# Side-chain requirements of a nanobody against a ubiquinol-cytochrome c chaperone domain

## The binding site

A surface that mixes aromatic rings with charged groups poses a double problem: a binder must cover the nonpolar parts without depriving the polar ones of partners. The target here, a ubiquinol-cytochrome c chaperone domain-containing protein from Rhodospirillales, presents such a surface on its helices and N-terminal loop. The binder is a 126-residue nanobody. All structures and changes in binding described below are computed, and none is measured.

Target sequence: MPFSRFFKRRRFDDAANALYVALVEQSRQPAFYRDLGVADTLEGRYDMIILHAYMLFRRLGKGDDGGLRELSQETFDFMFNDMDQNLREMGVTDTGIGKRVQRMAEAFYGRTAAYDKALGQGGRALQQALGRNLYQGVMVPAETEDRMAAYVLAQMAHLDTIADATLLTGQITFIPLAE

Starting nanobody: QVQLVESGGGLVQPGGSLRLSCAASGFTFVLATMNWVRQPPGKGLEWVSGINPSGDKTTYADSVEGRFTIIRDNDKKMVYLQMTSLKTEDTAVYYCAKDRYTPNSKYGNLDDLDSEGQGTQVTVSS

Backbone model:
Amino acid sequence: MPFSRFFKRRRFDDAANALYVALVEQSRQPAFYRDLGVADTLEGRYDMIILHAYMLFRRLGKGDDGGLRELSQETFDFMFNDMDQNLREMGVTDTGIGKRVQRMAEAFYGRTAAYDKALGQGGRALQQALGRNLYQGVMVPAETEDRMAAYVLAQMAHLDTIADATLLTGQITFIPLAE
Amino acid sequence: QVQLVESGGGLVQPGGSLRLSCAASGFTFVLATMNWVRQPPGKGLEWVSGINPSGDKTTYADSVEGRFTIIRDNDKKMVYLQMTSLKTEDTAVYYCAKDRYTPNSKYGNLDDLDSEGQGTQVTVSS
Repeated sequence: MPFSRFFKRRRFDDAANALYVALVEQSRQPAFYRDLGVADTLEGRYDMIILHAYMLFRRLGKGDDGGLRELSQETFDFMFNDMDQNLREMGVTDTGIGKRVQRMAEAFYGRTAAYDKALGQGGRALQQALGRNLYQGVMVPAETEDRMAAYVLAQMAHLDTIADATLLTGQITFIPLAE
Repeated sequence: QVQLVESGGGLVQPGGSLRLSCAASGFTFVLATMNWVRQPPGKGLEWVSGINPSGDKTTYADSVEGRFTIIRDNDKKMVYLQMTSLKTEDTAVYYCAKDRYTPNSKYGNLDDLDSEGQGTQVTVSS
């Protein structure tokens, strides 16, 4: 009634797919699991996807182009559609899917809120948020947390250098984990 | 396909309280940012409050801050607006509305809303 909005065209399907593929591929780099102590479990892999999705959505939210907000939403939808499809292929029923998607969404927002708060606080707050949300309370050496925090900061700085027009194509490269 | 059904409106005296409800269906509720907006008599729409998918981030228009509370129940696919210390200027039709954007929602922007219900009337009068 008062808000009847015309749904916009799907201009960014290819770009959203490319962004999602890029963030998943970066999240799966073996060095995170081999050298930085991320658990190579379903939960640890998902927490890495959340971390990279957080960094990407944070960057997309900084741009002034209305297309970036559309692209961000389409990438978000792609991510959760992929999760839904994976659960269905594992045999999760329609009833079970709703609860699992709800838990995944709650984990996503809880962790991204924690990272956002930590970045606002400064100091060692990011290391502490990673310890709770990525390492899930498992003790890792302080140097490992410092290396992961340094990677996150460097990756965010790198993403800030990417032009809005390049983001809108979906053709981006994440920087690798430094040795 | 999106359906939003508001209820709980009515006539109250100034200083009174009401709780509005919104039942949602036809979309993945747990992924959507949700809002309340209102239309006072003879006036345009004004944004009232918003809540993120997990419910841990809430925002309010200055005119209702401290008096209204937005709440969601993801299991029941419900949004609520708990209104207290009601004033005559709160008289309006209240609408529940779905935000088009979630990861980069800019609360308070009516142009971001893409779906709404039929509304429920709140009248604050002595």

Residues are numbered sequentially along each chain, not by an antibody scheme. In the starting model, the nanobody's three binding loops, CDR1 to CDR3, meet the helices, while its framework residues Val37, Leu45 and Tyr95 gather around target Pro2 and Phe3. Each trial is compared with the working design, the best obtained up to that point.

## CDR1 and CDR3 against the helices

The first trial makes Leu31→Tyr in CDR1, where leucine rests against target Phe76, Phe80 and Ala105. The mutation is predicted to impair binding severely, and it is dropped. The variant cannot be placed reliably on the target, so its contacts are unknown. A rigid ring with a polar tip may fit poorly in this nonpolar patch.

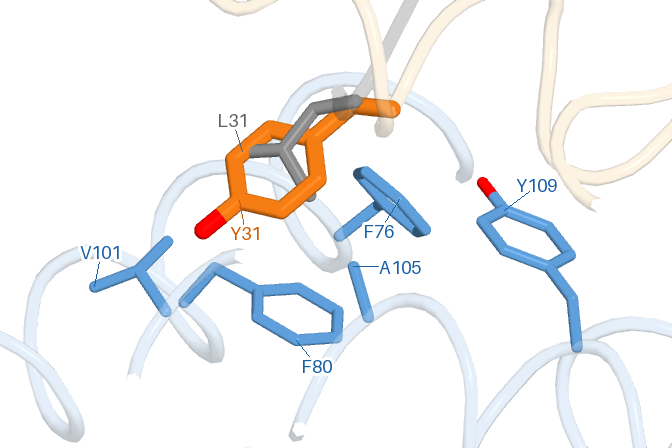
Leu31→Tyr beside target Phe76, Phe80 and Ala105, with the old side chain in gray, the new one in orange and target residues in blue. Only one of the repeated predictions is pictured each time, with dashes for its possible hydrogen bonds; the text goes by what most predictions agree on, which may be fewer bonds.

Thr102→Tyr alters a CDR3 residue that lies against target Phe76 and Tyr109 and hydrogen-bonds through its backbone to target Gln73. It likely makes the nanobody a looser binder in the model, so threonine stays. No dependable binding geometry emerges, perhaps because the ring crowds a point where the loop approaches the helix closely.

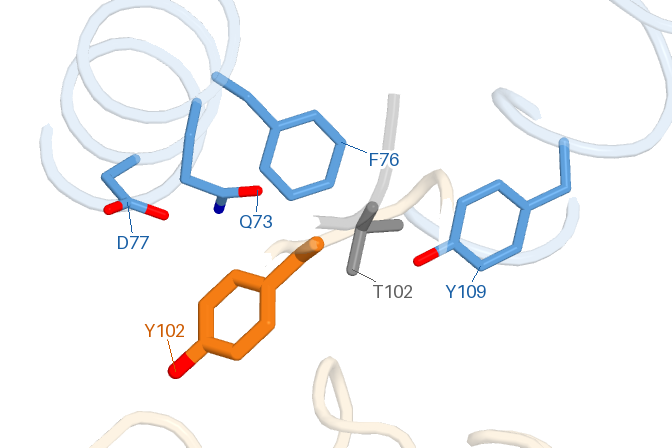
Thr102→Tyr with target Gln73, Phe76 and Tyr109.

Tyr101→Arg replaces the neighbouring CDR3 ring, which contacts target Arg69 and Glu70. In its presence, predicted binding appears greatly diminished, and tyrosine is retained. The complex is too uncertain to inspect, but the mutation plausibly sacrifices aromatic packing while bringing a positive charge near target Arg69.

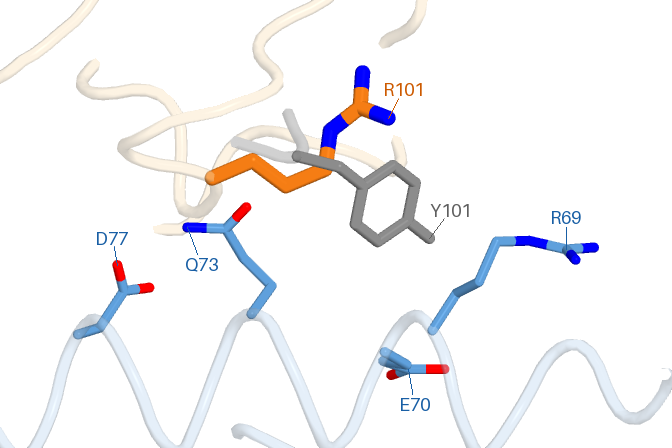
Tyr101→Arg with target Arg69, Glu70 and Gln73.

Leu31→Arg + Leu113→Ile changes both the leucine on target Phe76, Phe80 and Ala105 and a CDR3 leucine on target Phe3. This variant loses much of its predicted affinity and is set aside, with no trustworthy pose to examine. Burying a charge among phenylalanines is the more obvious liability, although the two mutations are not separated.

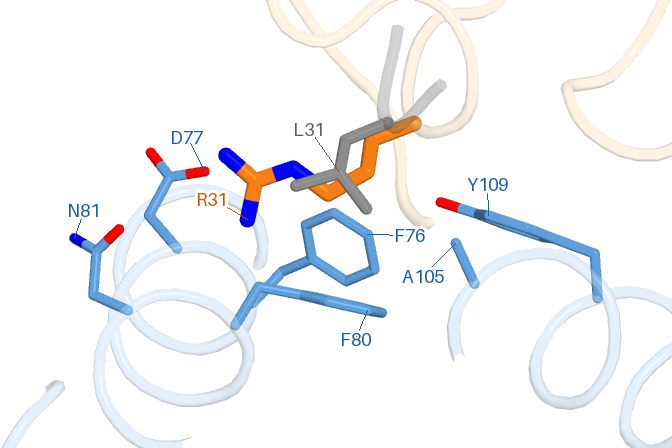
Leu31→Arg with target Phe76, Phe80 and Ala105.

## CDR3 between the N-terminal loop and the helices

Leu110→Tyr enlarges a CDR3 residue that only grazes target Phe3. Carrying it, the binder is strongly impaired in predicted binding, and the working design stands. No reliable complex results. So slight an original contact does not explain the loss; the leucine may instead help to shape its own loop.

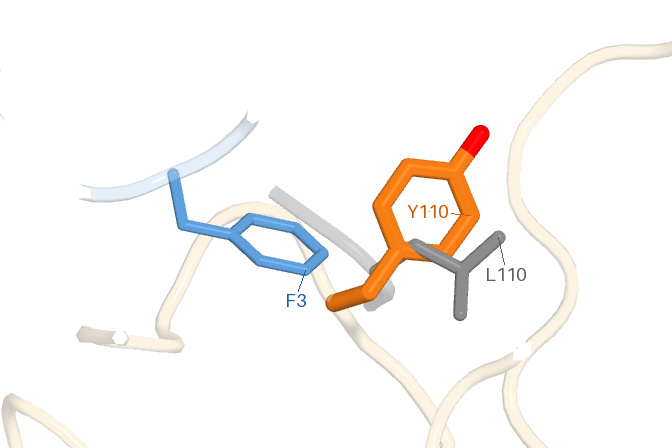
Leu110→Tyr with target Phe3.

Leu110→Trp puts a still larger ring at the same marginal contact with target Phe3. For modelled binding, the mutation is very harmful, and leucine remains. The binder's placement is again uncertain. Together, the two substitutions suggest that this position accommodates aromatic bulk poorly, despite the phenylalanine nearby.

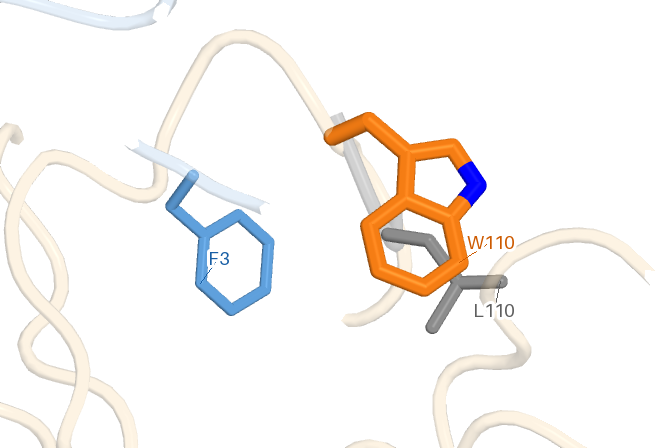
Leu110→Trp with target Phe3.

Thr102→Leu returns to the threonine beside target Gln73, Phe76 and Tyr109, this time with a purely nonpolar side chain. It is computed to impair binding sharply and is discarded. There is no credible pose to read contacts from. Leucine and tyrosine are both larger than threonine, which suggests limited room, although size alone cannot explain why leucine fares worse.

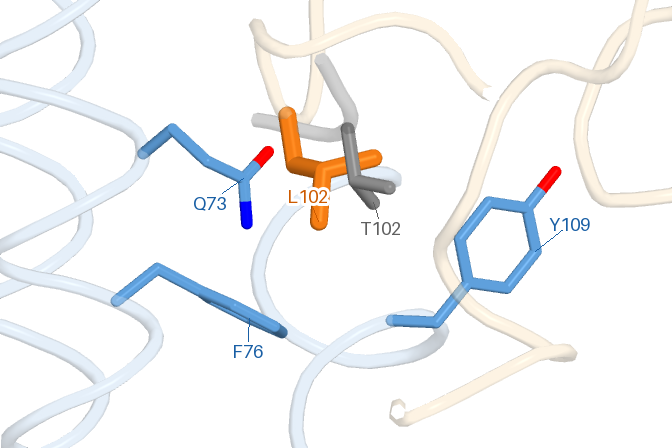
Thr102→Leu with target Gln73, Phe76 and Tyr109.

Ser105→Trp + Asp112→Gln alters two CDR3 residues near target Arg69: the serine brushes it, and the aspartate forms a salt bridge with it. The pair is expected to make a far looser binder and is not kept. The model settles on no clear arrangement. Neutral glutamine cannot preserve the salt bridge, but the bulk of tryptophan could equally be responsible.

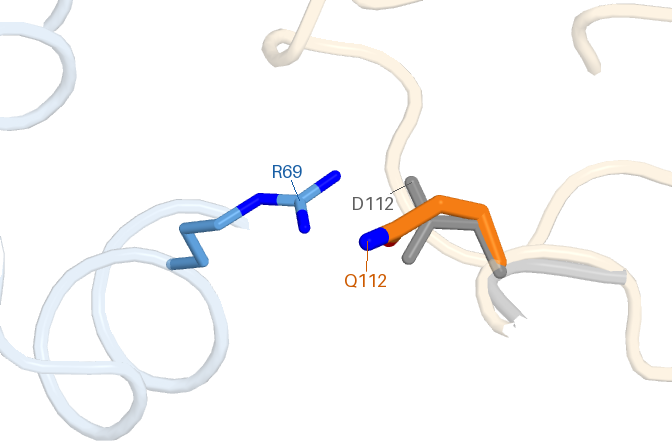
Asp112→Gln with target Arg69, the variant superimposed on the earlier design's pose.

Asp114→Ile removes a charge late in CDR3, at a residue with no persistent target contact. With this mutation, predicted binding appears diminished, so aspartate stays. The variant has no well-defined pose, and the contacts offer no explanation. An indirect effect on loop conformation is possible.

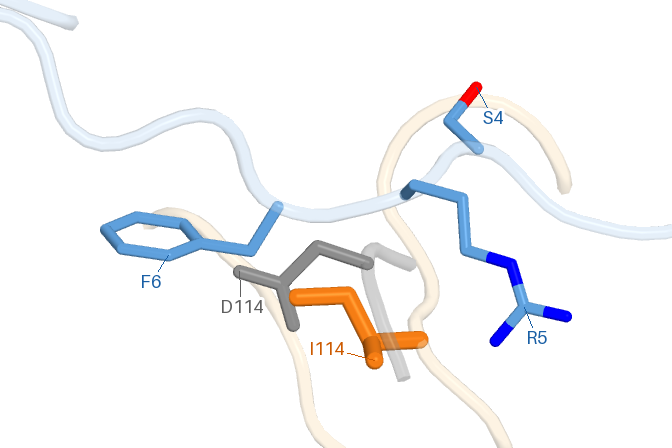
Asp114→Ile with target Ser4, Arg5 and Phe6.

## The middle of CDR3

Pro103→Ile replaces a proline that sits against target Phe57 and Phe76. The variant gains predicted affinity and becomes the working design. Isoleucine keeps both contacts and also reaches target Ser72, so its branched side chain probably fills this largely nonpolar space more completely. Its neighbours adjust: binder Thr102 gains a hydrogen bond to target Gln73, while binder Asn104 loses its hydrogen bond to the backbone of target Phe57 and its contact with target Gly61.

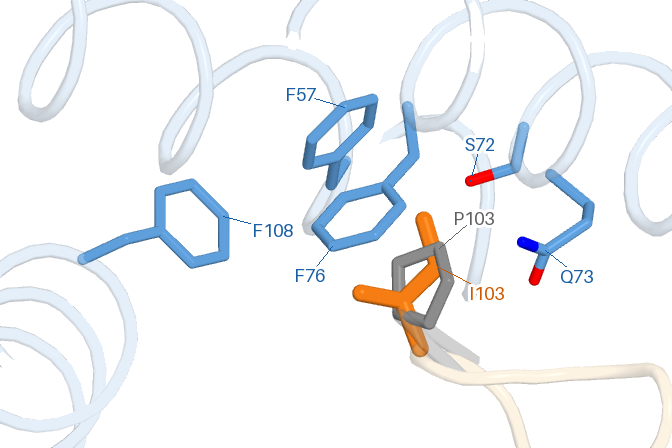
Pro103→Ile with target Phe57, Ser72, Phe76 and Phe108.

Lys106→Ser removes a lysine that lies against target Arg69 despite their like charges. Carrying it, the binder is essentially unchanged in predicted binding, and lysine is kept. Serine scarcely reaches the arginine, so relief from repulsion may be offset by lost packing. Elsewhere, binder Leu45 gains contact with target Pro2, and binder Asn104 loses its hydrogen bond to target Ser72.

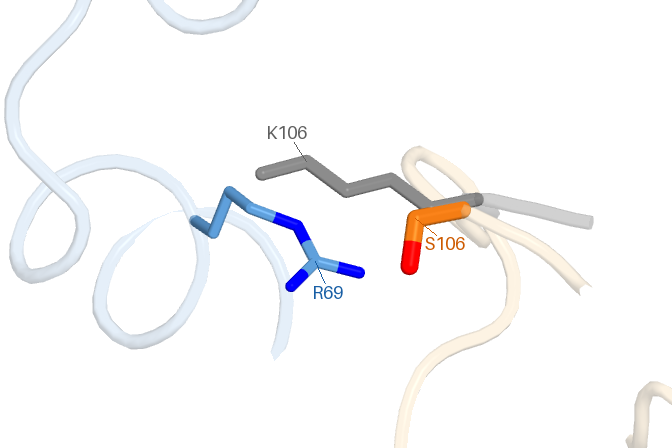
Lys106→Ser with target Arg69.

Tyr101→Trp enlarges the ring that now contacts target Arg69, Glu70 and Gln73. For computed binding the change is harmful, and it is rejected. Tryptophan touches the same residues, while binder Thr102 gains a backbone hydrogen bond to target Tyr109 and binder Asn104 loses its bond to target Ser72. This exchange does not clearly explain the result. Since arginine also fares poorly, the site may prefer the particular shape of tyrosine.

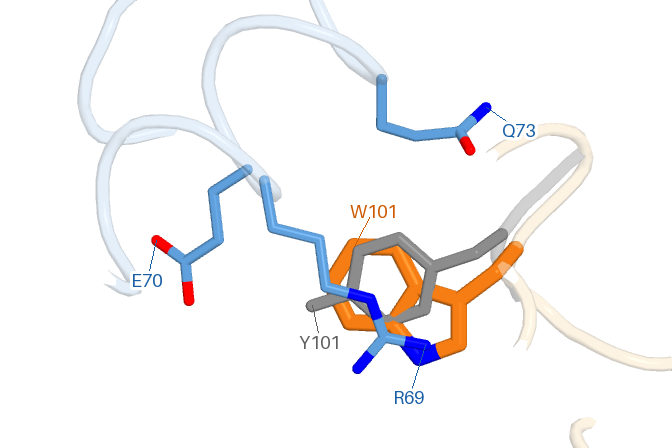
Tyr101→Trp with target Arg69, Glu70 and Gln73.

## The aromatic patch and its rim

Leu31→Met changes the CDR1 residue that now touches target Phe76, Phe80, Ala105 and Tyr109, with a backbone hydrogen bond to the last. It does not appreciably move predicted binding, so leucine stays. Methionine preserves the packing but loses that bond, while the backbone of binder Thr102 bonds to target Tyr109 and binder Asn104 regains its bond to target Phe57. A flexible nonpolar chain apparently serves where tyrosine does not.

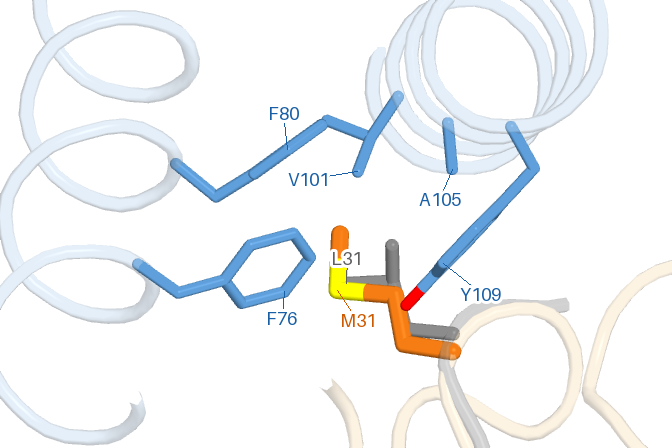
Leu31→Met with target Phe76, Phe80, Ala105 and Tyr109.

Thr28→Arg + Ser54→Asn lengthens residues in CDR1 and CDR2 that make only glancing contact with target Val101 and Tyr109, respectively. The pair is predicted to make a tighter binder and is carried forward. Arg28 forms a salt bridge with target Asp84 and a hydrogen bond to target Asn81, and Asn54 settles against target Tyr109. Binder Asp75 also gains a hydrogen bond to target Gln102, although binder Arg100 and Asn104 lose their links to target Glu70 and Ser72. The longer side chains probably help by reaching partners at the rim, but neither can be credited alone.

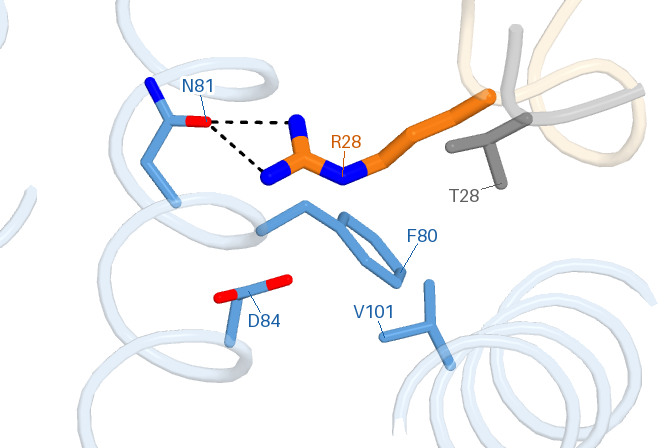
Thr28→Arg with target Phe80, Asn81, Asp84 and Val101.

Thr102→Ser removes a methyl group from the CDR3 residue that now hydrogen-bonds to target Gln73 and Tyr109 and lies against target Gln73 and Phe76. In its presence, predicted binding appears enhanced, and it joins the working design. Serine keeps the hydrogen bonds and the Phe76 contact but no longer presses against Gln73. Binder Arg100 recovers its salt bridge with target Glu70, and binder Asn104 its bond to the backbone of target Phe57. As the losses with tyrosine and leucine suggest, space here is probably tight, and a smaller residue may let the loop seat better.

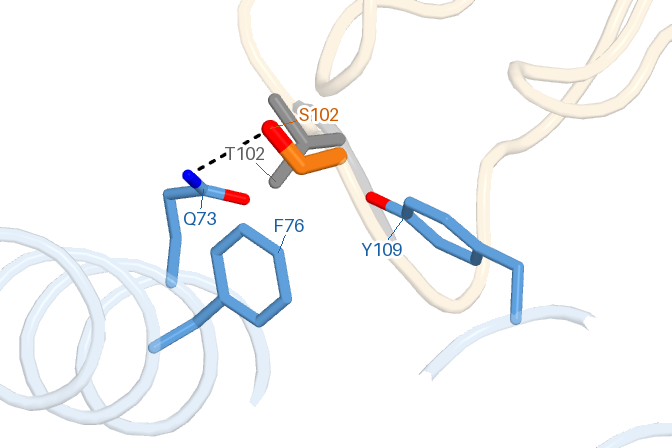
Thr102→Ser with target Gln73, Phe76 and Tyr109.

Thr33→Ala trims a CDR1 residue that has no lasting contact with the target. The variant roughly keeps its predicted affinity and is not adopted. Alanine likewise stays clear of the target, and binder Asn104 loses its bond to target Phe57 at no evident cost. The threonine side chain seems to contribute little.

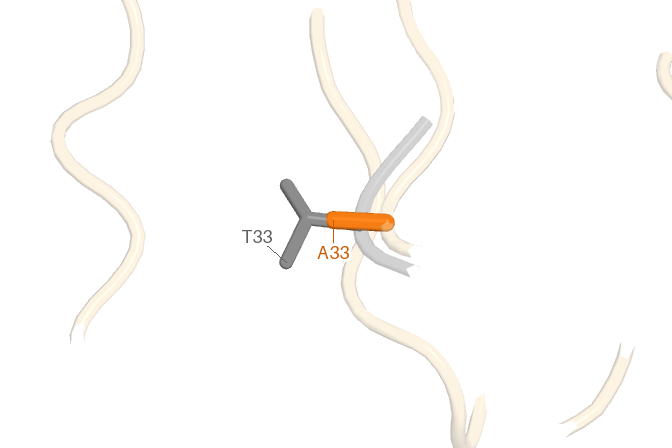
Thr33→Ala, with no target residue close enough to be drawn.

## The interface as a whole

The best design carries Thr28→Arg + Ser54→Asn + Thr102→Ser + Pro103→Ile. It is predicted to bind far better than the starting nanobody, and its interface is modelled with confidence.

Final nanobody: QVQLVESGGGLVQPGGSLRLSCAASGFRFVLATMNWVRQPPGKGLEWVSGINPNGDKTTYADSVEGRFTIIRDNDKKMVYLQMTSLKTEDTAVYYCAKDRYSINSKYGNLDDLDSEGQGTQVTVSS

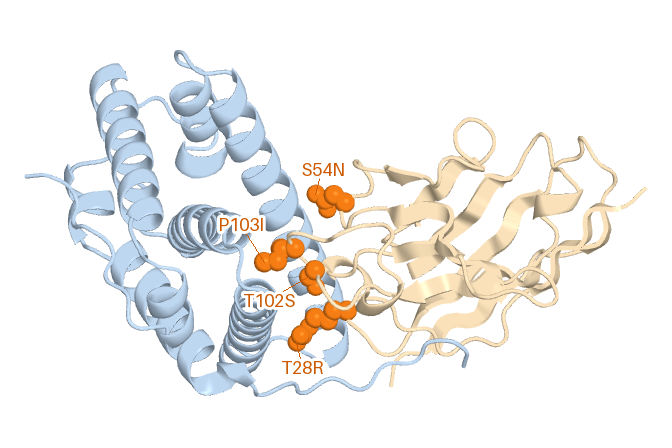
The whole final complex, with the target in pale blue, the binder in pale orange and side chains that differ from the start as orange spheres.

The predictions favor nonpolar, non-aromatic side chains against the phenylalanines of the target's helices: leucine or methionine at binder position 31, and isoleucine at 103. Next to that isoleucine they favor a small hydrogen-bonding residue at 102, best of all serine, and tyrosine at 101. At the rim, Arg28 and Asn54 are favored as a pair, facing target Asp84 and Tyr109. The best model also retains the salt bridge from binder Asp112 to target Arg69 and the framework packing around target Pro2 and Phe3, although neither is tested in isolation.

The predictions disfavor tyrosine at binder position 31, and possibly arginine there, as well as larger residues at 102, arginine or tryptophan at 101, aromatic rings at 110 and isoleucine at 114. The last two positions hardly meet the target, so a lack of contact does not mean that a CDR3 residue is free to change.